User: How does a binder grip a surface where arginines and glutamates surround only small nonpolar patches? The target is a DUF2795 domain-containing protein from Halobacteria, and the design is a 94-residue minibinder.

Target: MADEDENEGPVVELGEETPVEGQPLARVASRLTWPHEKPRILEQEGDSVIRTASGPQTLSDVLEQVDDSYFDTRQTFIDAVESAIDTAPVETK

Starting binder: SNLLLELLKDRIGDWIEEKVGYEAEKHFGPINLELAERIDKVKEDLYEEVDDLTSKVAAEFIRKGGTDFEELYQLAKNATAPIVEKYILKILNQ

Backbone model:
């Protein structure tokens, strides 16, 4: 929950804006080299929180949806992760 | 894995996030999720071009026997700065 402080003076306001959590997927990918194996990516960046349209997700959670264990290039990694985000079931806990 | 290149890309990426974030917040003010996602889409192209050039700069530096990481970082930063500026302009013209 992030709020703009719309009311000068009172305590924390309930605003219509919340802090944007997570980092761009491309920024995570920029810390890696290619080709790269999924287990090594998970060791390096698995706890990294990426920004998605449905809210923040860890890379490890998203990669659970990805069957590939090896990525030749940065773009094949990004495409795979984005596809998993786009087709992931709505979280139902 | 190439540890030098990974370190270089991490340093360049930190610089990019700082610079793009500063310019975007200066121009737009607080950034909501919708705008952040549009900027992130532009960043995909930005990082692709930057990564490609950064890799070439690092390869040439190593081939010439270079060993000073700060020298390599400055070379890569200077080489990629026009790319970063191009994409900042795209972001600000949204």
């Amino acid at each position: 929950m992030a709020d703009e402080d719309e009311n000068e003076g009172p305590v924390v306001e309930l605003g219509e804006e919340t802090p944007v959590e997570g980092q761009p997927l491309a920024r995570v990918a920029s810390r890696l080299t290619w080709p790269h194996e999924k287990p090594r990516i998970l060791e390096q960046e698995g706890d990294s929180v990426i920004r998605t349209a449905s809210g923040p997700q860890t890379l490890s959670d998203v990669l659970e949806q990805v069957d590939d264990s090896y990525f030749d290039t940065r773009q094949t990694f990004i495409d795979a992760v984005e596809s998993a985000i786009d087709t992931a079931p709505v979280e139902t806990k | 894995s190439n540890l030098l290149l990974e370190l270089l890309k991490d340093r360049i990426g930190d610089w990019i996030e700082e610079k793009v974030g500063y310019e975007a917040e200066k121009h737009f003010g607080p950034i909501n999720l919708e705008l952040a996602e549009r900027i992130d889409k532009v960043k995909e192209d930005l990082y692709e071009e930057v990564d490609d050039l950064t890799s070439k700069v690092a390869a040439e530096f190593i081939r010439k026997g270079g060993t000073d990481f700060e020298e390599l970082y400055q070379l890569a930063k200077n080489a990629t700065a026009p790319i970063v500026e191009k994409y900042i302009l795209k972001i600000l013209n949204q």

Expert: It has to match charges while covering those patches. On the binder's first helix, Asp10 and Asp14 form salt bridges with target Arg27. On its second, Asp40, Lys41 and Asp51 pair with target Arg51, Glu82 and Arg74, respectively, while Leu33 and Ala36 cover target Val20. All structures and outcomes here are computed rather than measured, so real binding may differ.

User: The first candidate puts tryptophan in place of Asp10 and tyrosine in place of Asp40. What happens?

Expert: Besides their salt bridges, these aspartates touch target Arg31 and Pro24, respectively. The candidate ranks far lower than its parent, the best design so far. The binder docks differently, with Trp10 against target Pro24 and Ala26, and Tyr40 against target Arg31, Leu32 and Gln44. Losing two charge pairs probably unseats it, though neither replacement can be singled out.

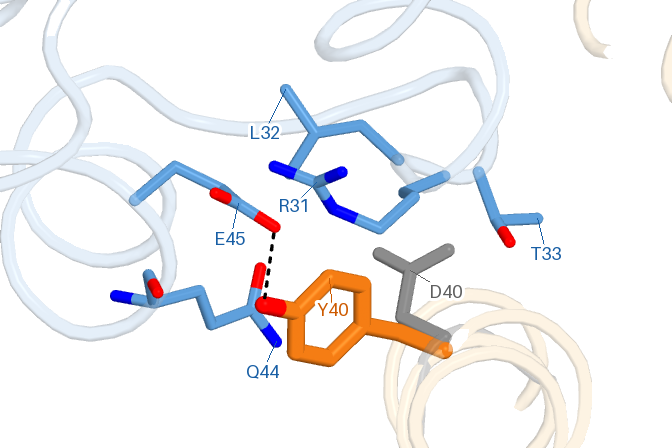
Tyrosine in place of Asp40 near target Arg31, Leu32 and Gln44, with the parent laid onto the new pose (old side chain gray, new one orange, target residues blue). Only one of the repeated predictions is pictured each time, with dashes for its possible hydrogen bonds; some don't hold up in repeat predictions, and the text doesn't count them.

User: What about tryptophan in place of Asp40, with lysine in place of Glu44?

Expert: Asp40 pairs with target Arg51, while Glu44 makes a backbone hydrogen bond with target Arg74 and lies near the like charge of target Glu82. Predicted binding is much weaker. In a different pose, Trp40 hydrogen-bonds to the backbone of target Arg31 and touches target Leu32, Thr33 and Gln44, while Lys44 finds no lasting partner. Any relief of repulsion seems too small to offset the lost salt bridge.

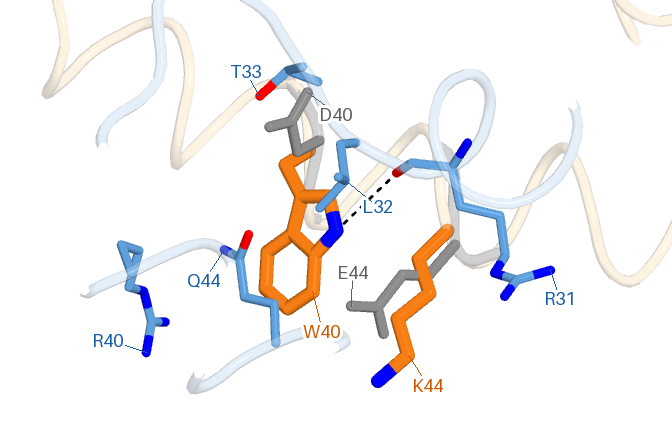
Tryptophan in place of Asp40 and lysine in place of Glu44, with target Arg31, Leu32, Thr33 and Gln44 and the parent overlaid on the new pose.

User: And glycine in place of Asp40, with leucine in place of Glu48?

Expert: Asp40 contacts target Pro24 and Arg51, whereas Glu48 only grazes target Arg74 and Gln75. This candidate comes out far behind in the prediction, with no reliable docking arrangement. Glycine removes the charge and tends to loosen helices, and either effect could contribute.

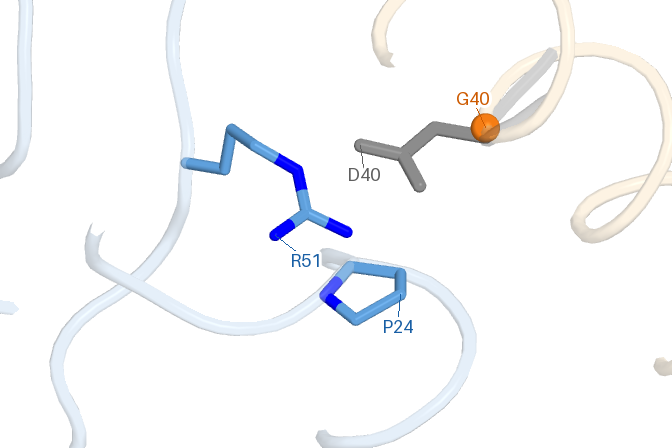
Glycine in place of Asp40, laid onto the parent's pose beside target Pro24 and Arg51.

User: Suppose glycine in place of Asp40 comes with histidine in place of Ile31?

Expert: Ile31, in a binder loop, brushes target Val20, and Asp40 again starts out paired with target Arg51. The combination is predicted to weaken binding greatly, and its placement is uncertain. The shared loss of Asp40 is the likeliest cause, though it is not isolated here.

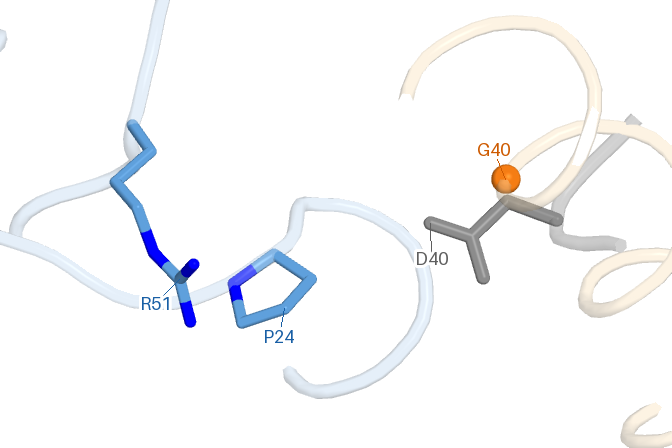
Glycine in place of Asp40, with target Pro24 and Arg51.

User: What does tyrosine in place of Glu6 do?

Expert: Glu6, on the first helix, touches and hydrogen-bonds to target Thr33. The candidate ranks higher and becomes the parent. The pose shifts, and Tyr6 rests against target Arg31. Binder Glu17 gains contact with target Pro24 and binder Asp51 hydrogen-bonds to target Ser30, while binder Lys9 loses its bond to the backbone of target Leu32. An uncharged side chain here may let the helices settle more comfortably.

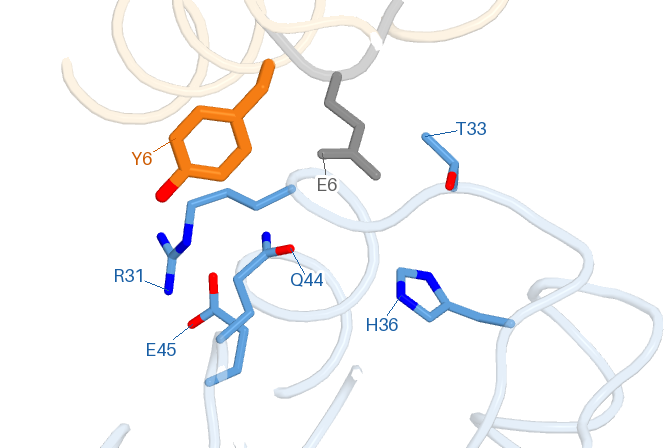
Tyrosine in place of Glu6, among target Arg31, Thr33, Gln44 and Glu45.

User: How about aspartate in place of Glu37 and phenylalanine in place of Lys43?

Expert: Both sit on the second helix. Glu37 hydrogen-bonds to the backbone of target Thr52, and Lys43 touches target Pro24 near the positive target Arg51. The pair is computed to be unfavorable. Phe43 keeps the proline contact, but Asp37 only skims target Ala53, and binder Lys41 loses its salt bridge to target Glu82. These polar losses may outweigh the contacts gained elsewhere.

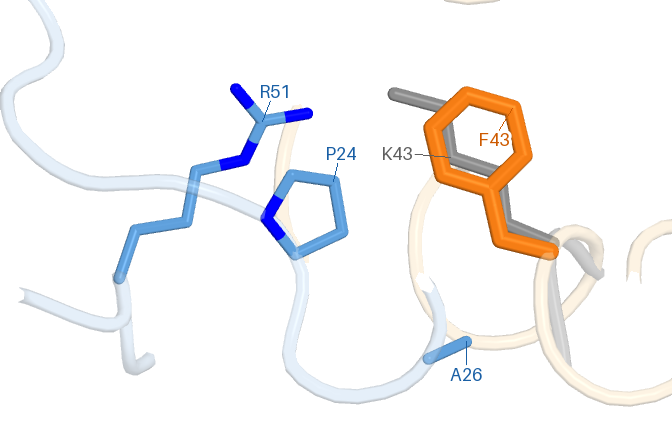
Phenylalanine in place of Lys43 near target Pro24, Ala26 and Arg51, with the parent overlaid on the new pose.

User: What follows from lysine in place of Glu17?

Expert: Glu17, on the binder's first helix, lies against target Pro24 and Arg27. Predicted binding is far weaker, and no dependable pose emerges. A positive charge beside that arginine is plausibly repelled.

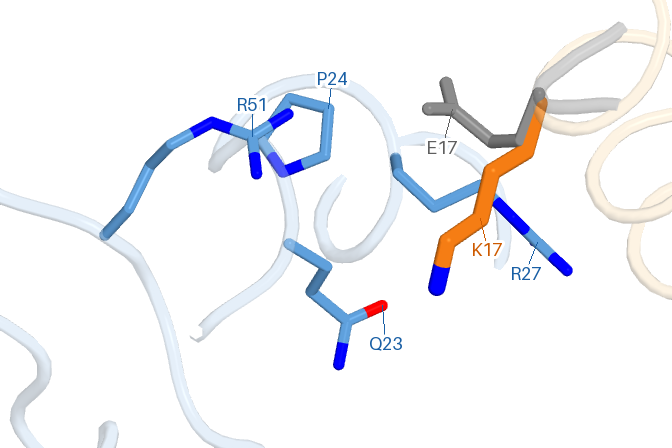
Lysine in place of Glu17, laid onto the parent's pose near target Pro24, Arg27 and Arg51.

User: And alanine in place of Tyr6, with proline in place of Asp40?

Expert: Tyr6 leans on target Arg31, and Asp40 meets target Pro24 and Arg51. The candidate ranks far lower and cannot be placed reliably. Proline removes the salt bridge and probably disrupts the second helix, so alanine's share is unknown.

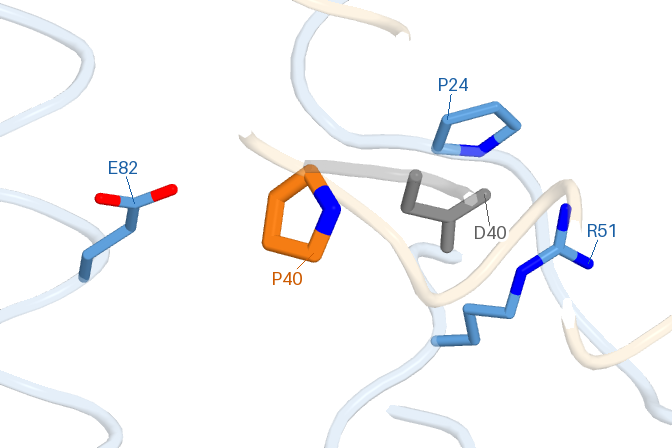
Proline in place of Asp40, laid onto the parent's pose with target Pro24, Arg51 and Glu82.

User: How does tyrosine in place of Glu17 fare?

Expert: The glutamate contacts target Pro24 and Arg27. This replacement is computed to be strongly unfavorable, leaving the pose unresolved. Aromatic rings can stack on proline or arginine, but here that apparently cannot substitute for the acid.

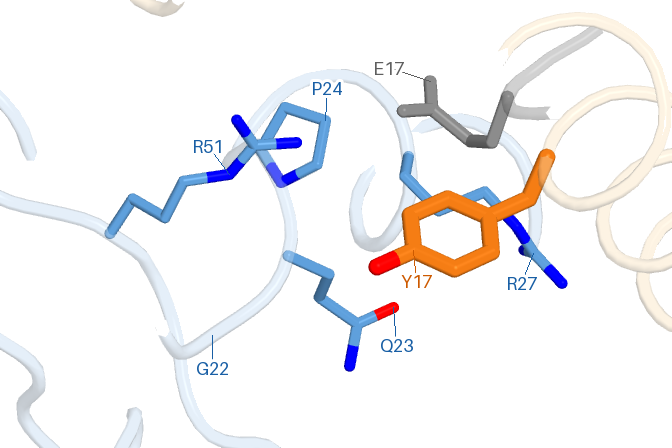
Tyrosine in place of Glu17, near target Gln23, Pro24, Arg27 and Arg51.

User: What about valine in place of Phe28?

Expert: Phe28, on the first helix, has no persistent contact with the target. The candidate ranks about level, so the parent stays. Valine makes no lasting contact either, which probably explains the tolerance, although binder Leu33 slips off target Val20.

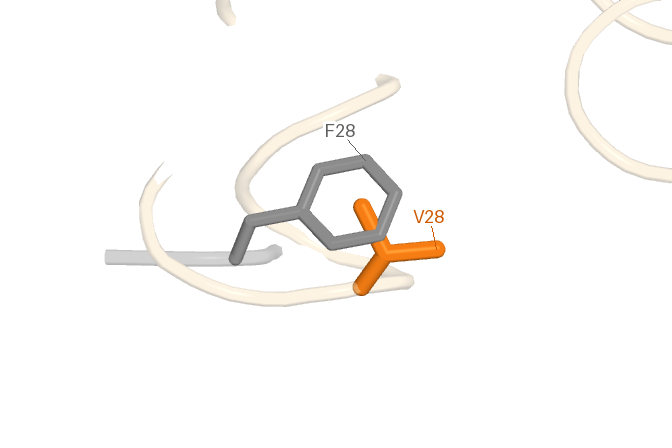
Valine in place of Phe28, with no target residue close enough to draw.

User: And valine in place of Tyr6?

Expert: The tyrosine rests on target Arg31. Predicted binding is essentially unchanged, and tyrosine is kept. Val6 only grazes target Arg31 and Thr33, while binder Lys9 gains hydrogen bonds to the backbones of target Ser30 and Leu32. Those bonds may compensate, or shedding the original glutamate may matter more than having a ring.

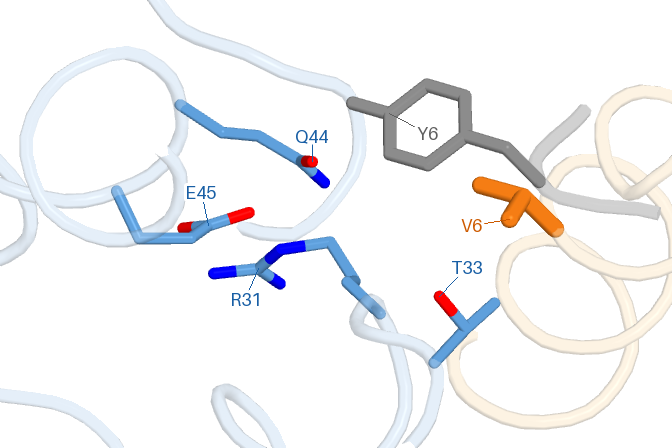
Valine in place of Tyr6, with target Arg31, Thr33, Gln44 and Glu45.

User: What happens with phenylalanine in place of Glu17 and alanine in place of Pro30?

Expert: Binder Glu17 touches target Pro24 and Arg27, and Pro30, in a binder loop, touches the target's own Glu17. The candidate falls far behind in the prediction, without a trustworthy pose. That fits a need for the binder's acid, though a looser loop could also contribute.

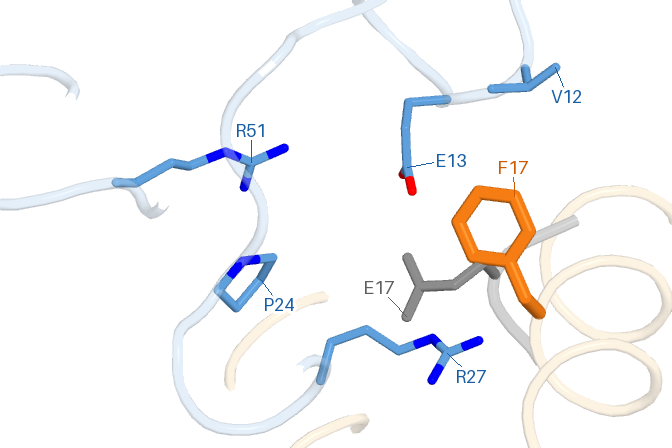
Phenylalanine in place of binder Glu17, with target Pro24, Arg27 and Arg51.

User: What about methionine in place of Ile31?

Expert: This loop isoleucine just reaches target Val20. The ranking hardly moves, and the parent is retained. Met31 makes fuller contact with that valine, but binder Leu33 leaves it and binder Glu17 leaves target Arg27, so gains and losses may cancel.

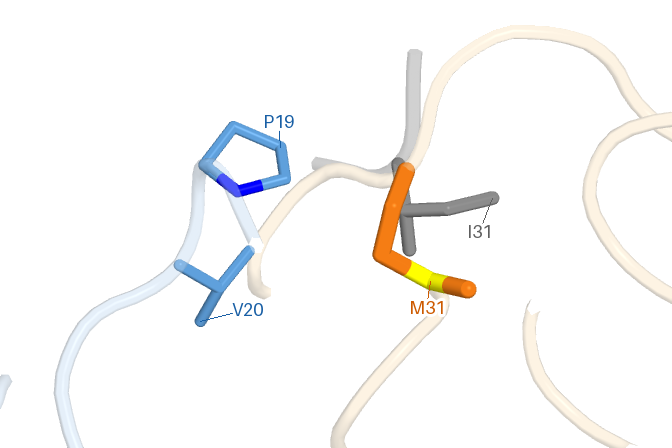
Methionine in place of Ile31, beside target Pro19 and Val20.

User: Suppose the binder has glutamate in place of Asp10 and valine in place of Lys43?

Expert: Asp10 holds target Arg27 through a salt bridge and a backbone hydrogen bond, and Lys43 touches target Pro24. Together the replacements are predicted to weaken binding sharply. Val43 keeps the proline contact, but Glu10 lies against target Arg31 instead of holding Arg27, and binder Glu17 pairs with target Arg51. The acid's length may matter as well as its charge, though valine may share the cost.

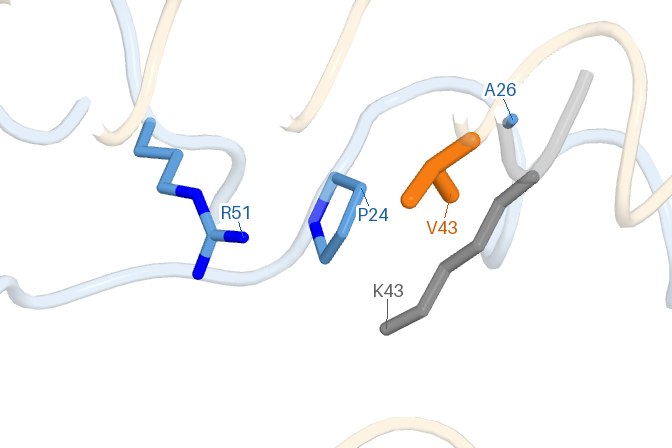
Valine in place of Lys43, near target Pro24, Ala26 and Arg51.

User: And tyrosine in place of Gly13, with glutamine in place of Asp14?

Expert: Both face target Arg27 from the first helix, Gly13 brushing it and Asp14 forming a salt bridge. This candidate ranks much lower. Tyr13 spreads over target Arg27, Ser30 and Arg31 and hydrogen-bonds to the serine's backbone. However, Gln14 scarcely reaches target Arg27, and binder Asp10 loses both its bonds to that arginine. Extra packing seems a poor trade for two salt bridges.

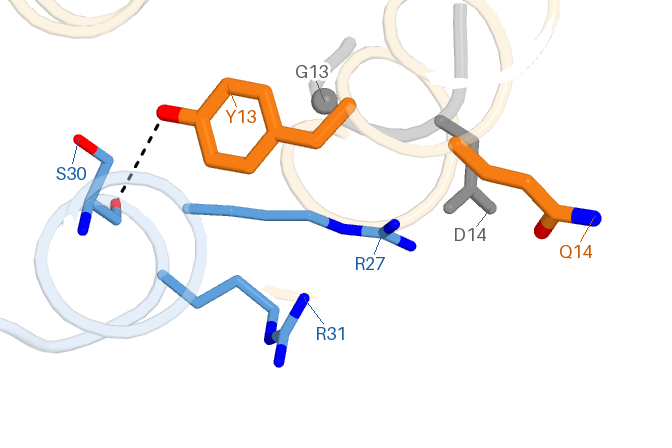
Tyrosine in place of Gly13 and glutamine in place of Asp14, with target Arg27, Ser30 and Arg31.

User: What does glutamine in place of Glu17 do?

Expert: The parent's glutamate sits against target Pro24 and Arg27. Predicted binding is much weaker, with no settled pose. Glutamine keeps nearly the same shape without the charge, suggesting that attraction to the nearby arginines matters even without a direct salt bridge.

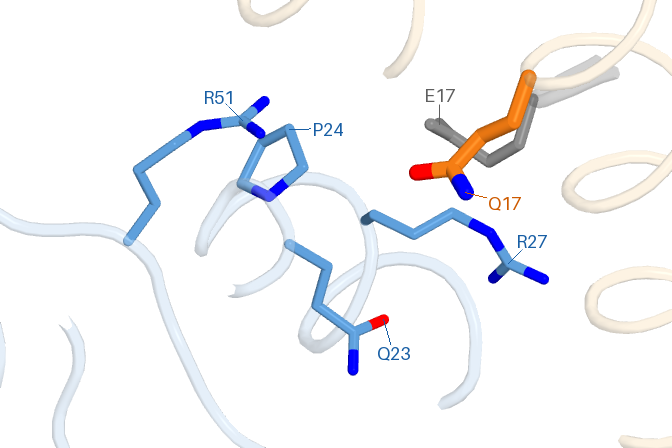
Glutamine in place of Glu17, near target Pro24, Arg27 and Arg51.

User: And isoleucine in place of Asp40?

Expert: Asp40 touches target Pro24 and pairs with target Arg51. The replacement is computed to be highly unfavorable, and the docking is uncertain. Because this change stands alone, it implicates the aspartate directly: nonpolar bulk apparently cannot stand in for its salt bridge.

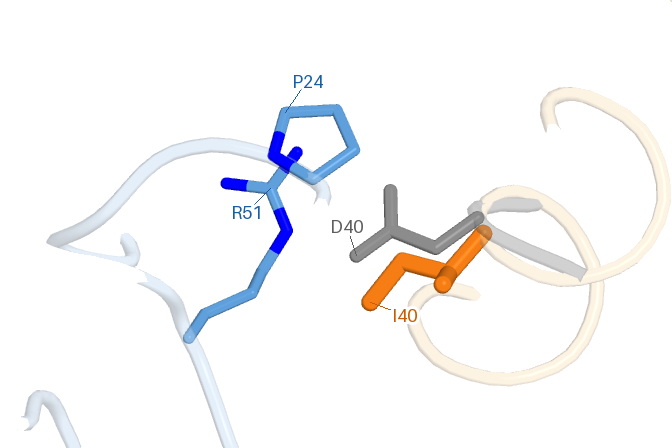
Isoleucine in place of Asp40, laid onto the parent's pose beside target Pro24 and Arg51.

User: How about alanine in place of Lys9, with arginine in place of Lys77?

Expert: Lys9, on the first helix, sits near the like charge of target Arg74, while Lys77, on the third, has no stable target contact. The candidate comes out ahead in the prediction and becomes the parent, carrying both replacements. Ala9 nestles against target Arg31, Arg77 stays unengaged, and binder Asp51 loses its hydrogen bond to target Ser30. Reduced repulsion at binder position 9 is a plausible reason, though neither replacement is tested alone.

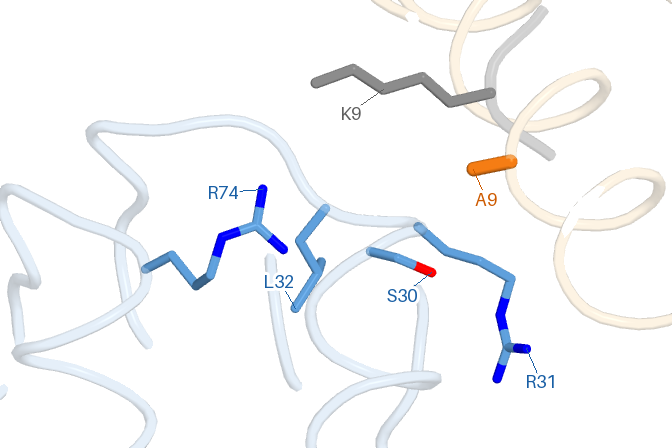
Alanine in place of Lys9, with target Ser30, Arg31, Leu32 and Arg74.

User: What about valine in place of Lys43 on this parent?

Expert: Lys43 touches target Pro24, close to the positive target Arg51. The candidate ranks lower and is not kept. Val43 still meets the proline, but binder Ala36 loses contact with that arginine. Short, branched valine may suit this helix less well than flexible lysine, so removing a like charge does not guarantee a gain.

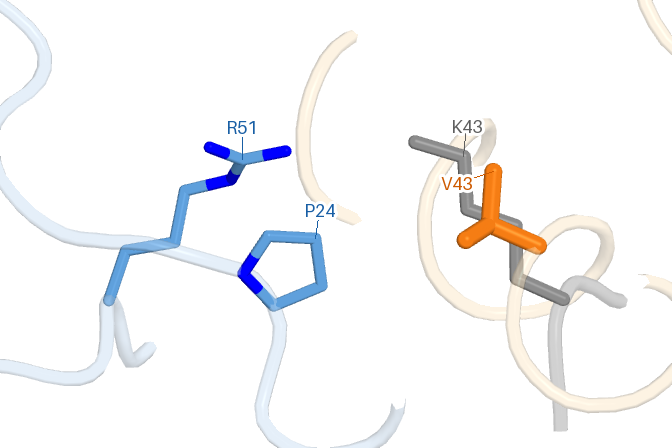
Valine in place of Lys43, beside target Pro24 and Arg51.

User: Which design ranks highest overall?

Expert: It has tyrosine in place of Glu6, alanine in place of Lys9 and arginine in place of Lys77, and its predicted binding is far stronger than the starting binder's.

Its sequence: SNLLLYLLADRIGDWIEEKVGYEAEKHFGPINLELAERIDKVKEDLYEEVDDLTSKVAAEFIRKGGTDFEELYQLARNATAPIVEKYILKILNQ

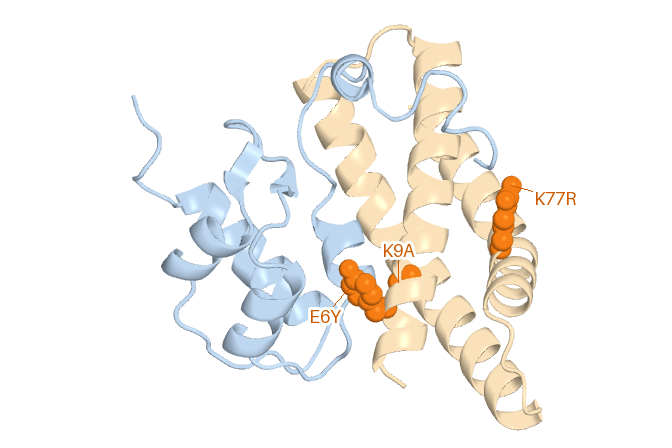
The whole final complex, with the target pale blue, the binder pale orange and side chains that differ from the start as orange spheres.

User: So what does this target want from a binder?

Expert: The predictions favor well-placed acids facing its arginines: binder Asp10 and Asp14 at target Arg27, Asp10 also at target Arg31, Asp40 at target Arg51, and Glu17 beside target Pro24. Single replacements make the case clearest for binder Glu17 and Asp40. The modelled interface also pairs binder Asp51 with target Arg74 and binder Lys41 with target Glu82, with packing from binder Leu33, Ala36 and Tyr47, though none of these is varied.

Near target Arg31, the predictions favor an uncharged residue at binder position 6, where tyrosine and valine rank alike, and probably a small neutral one at position 9. At binder position 43 they prefer lysine to valine, despite the neighboring arginine. They disfavor neutralizing or reversing the key acids, putting glycine or proline at binder position 40, and adding aromatic bulk at the expense of salt bridges.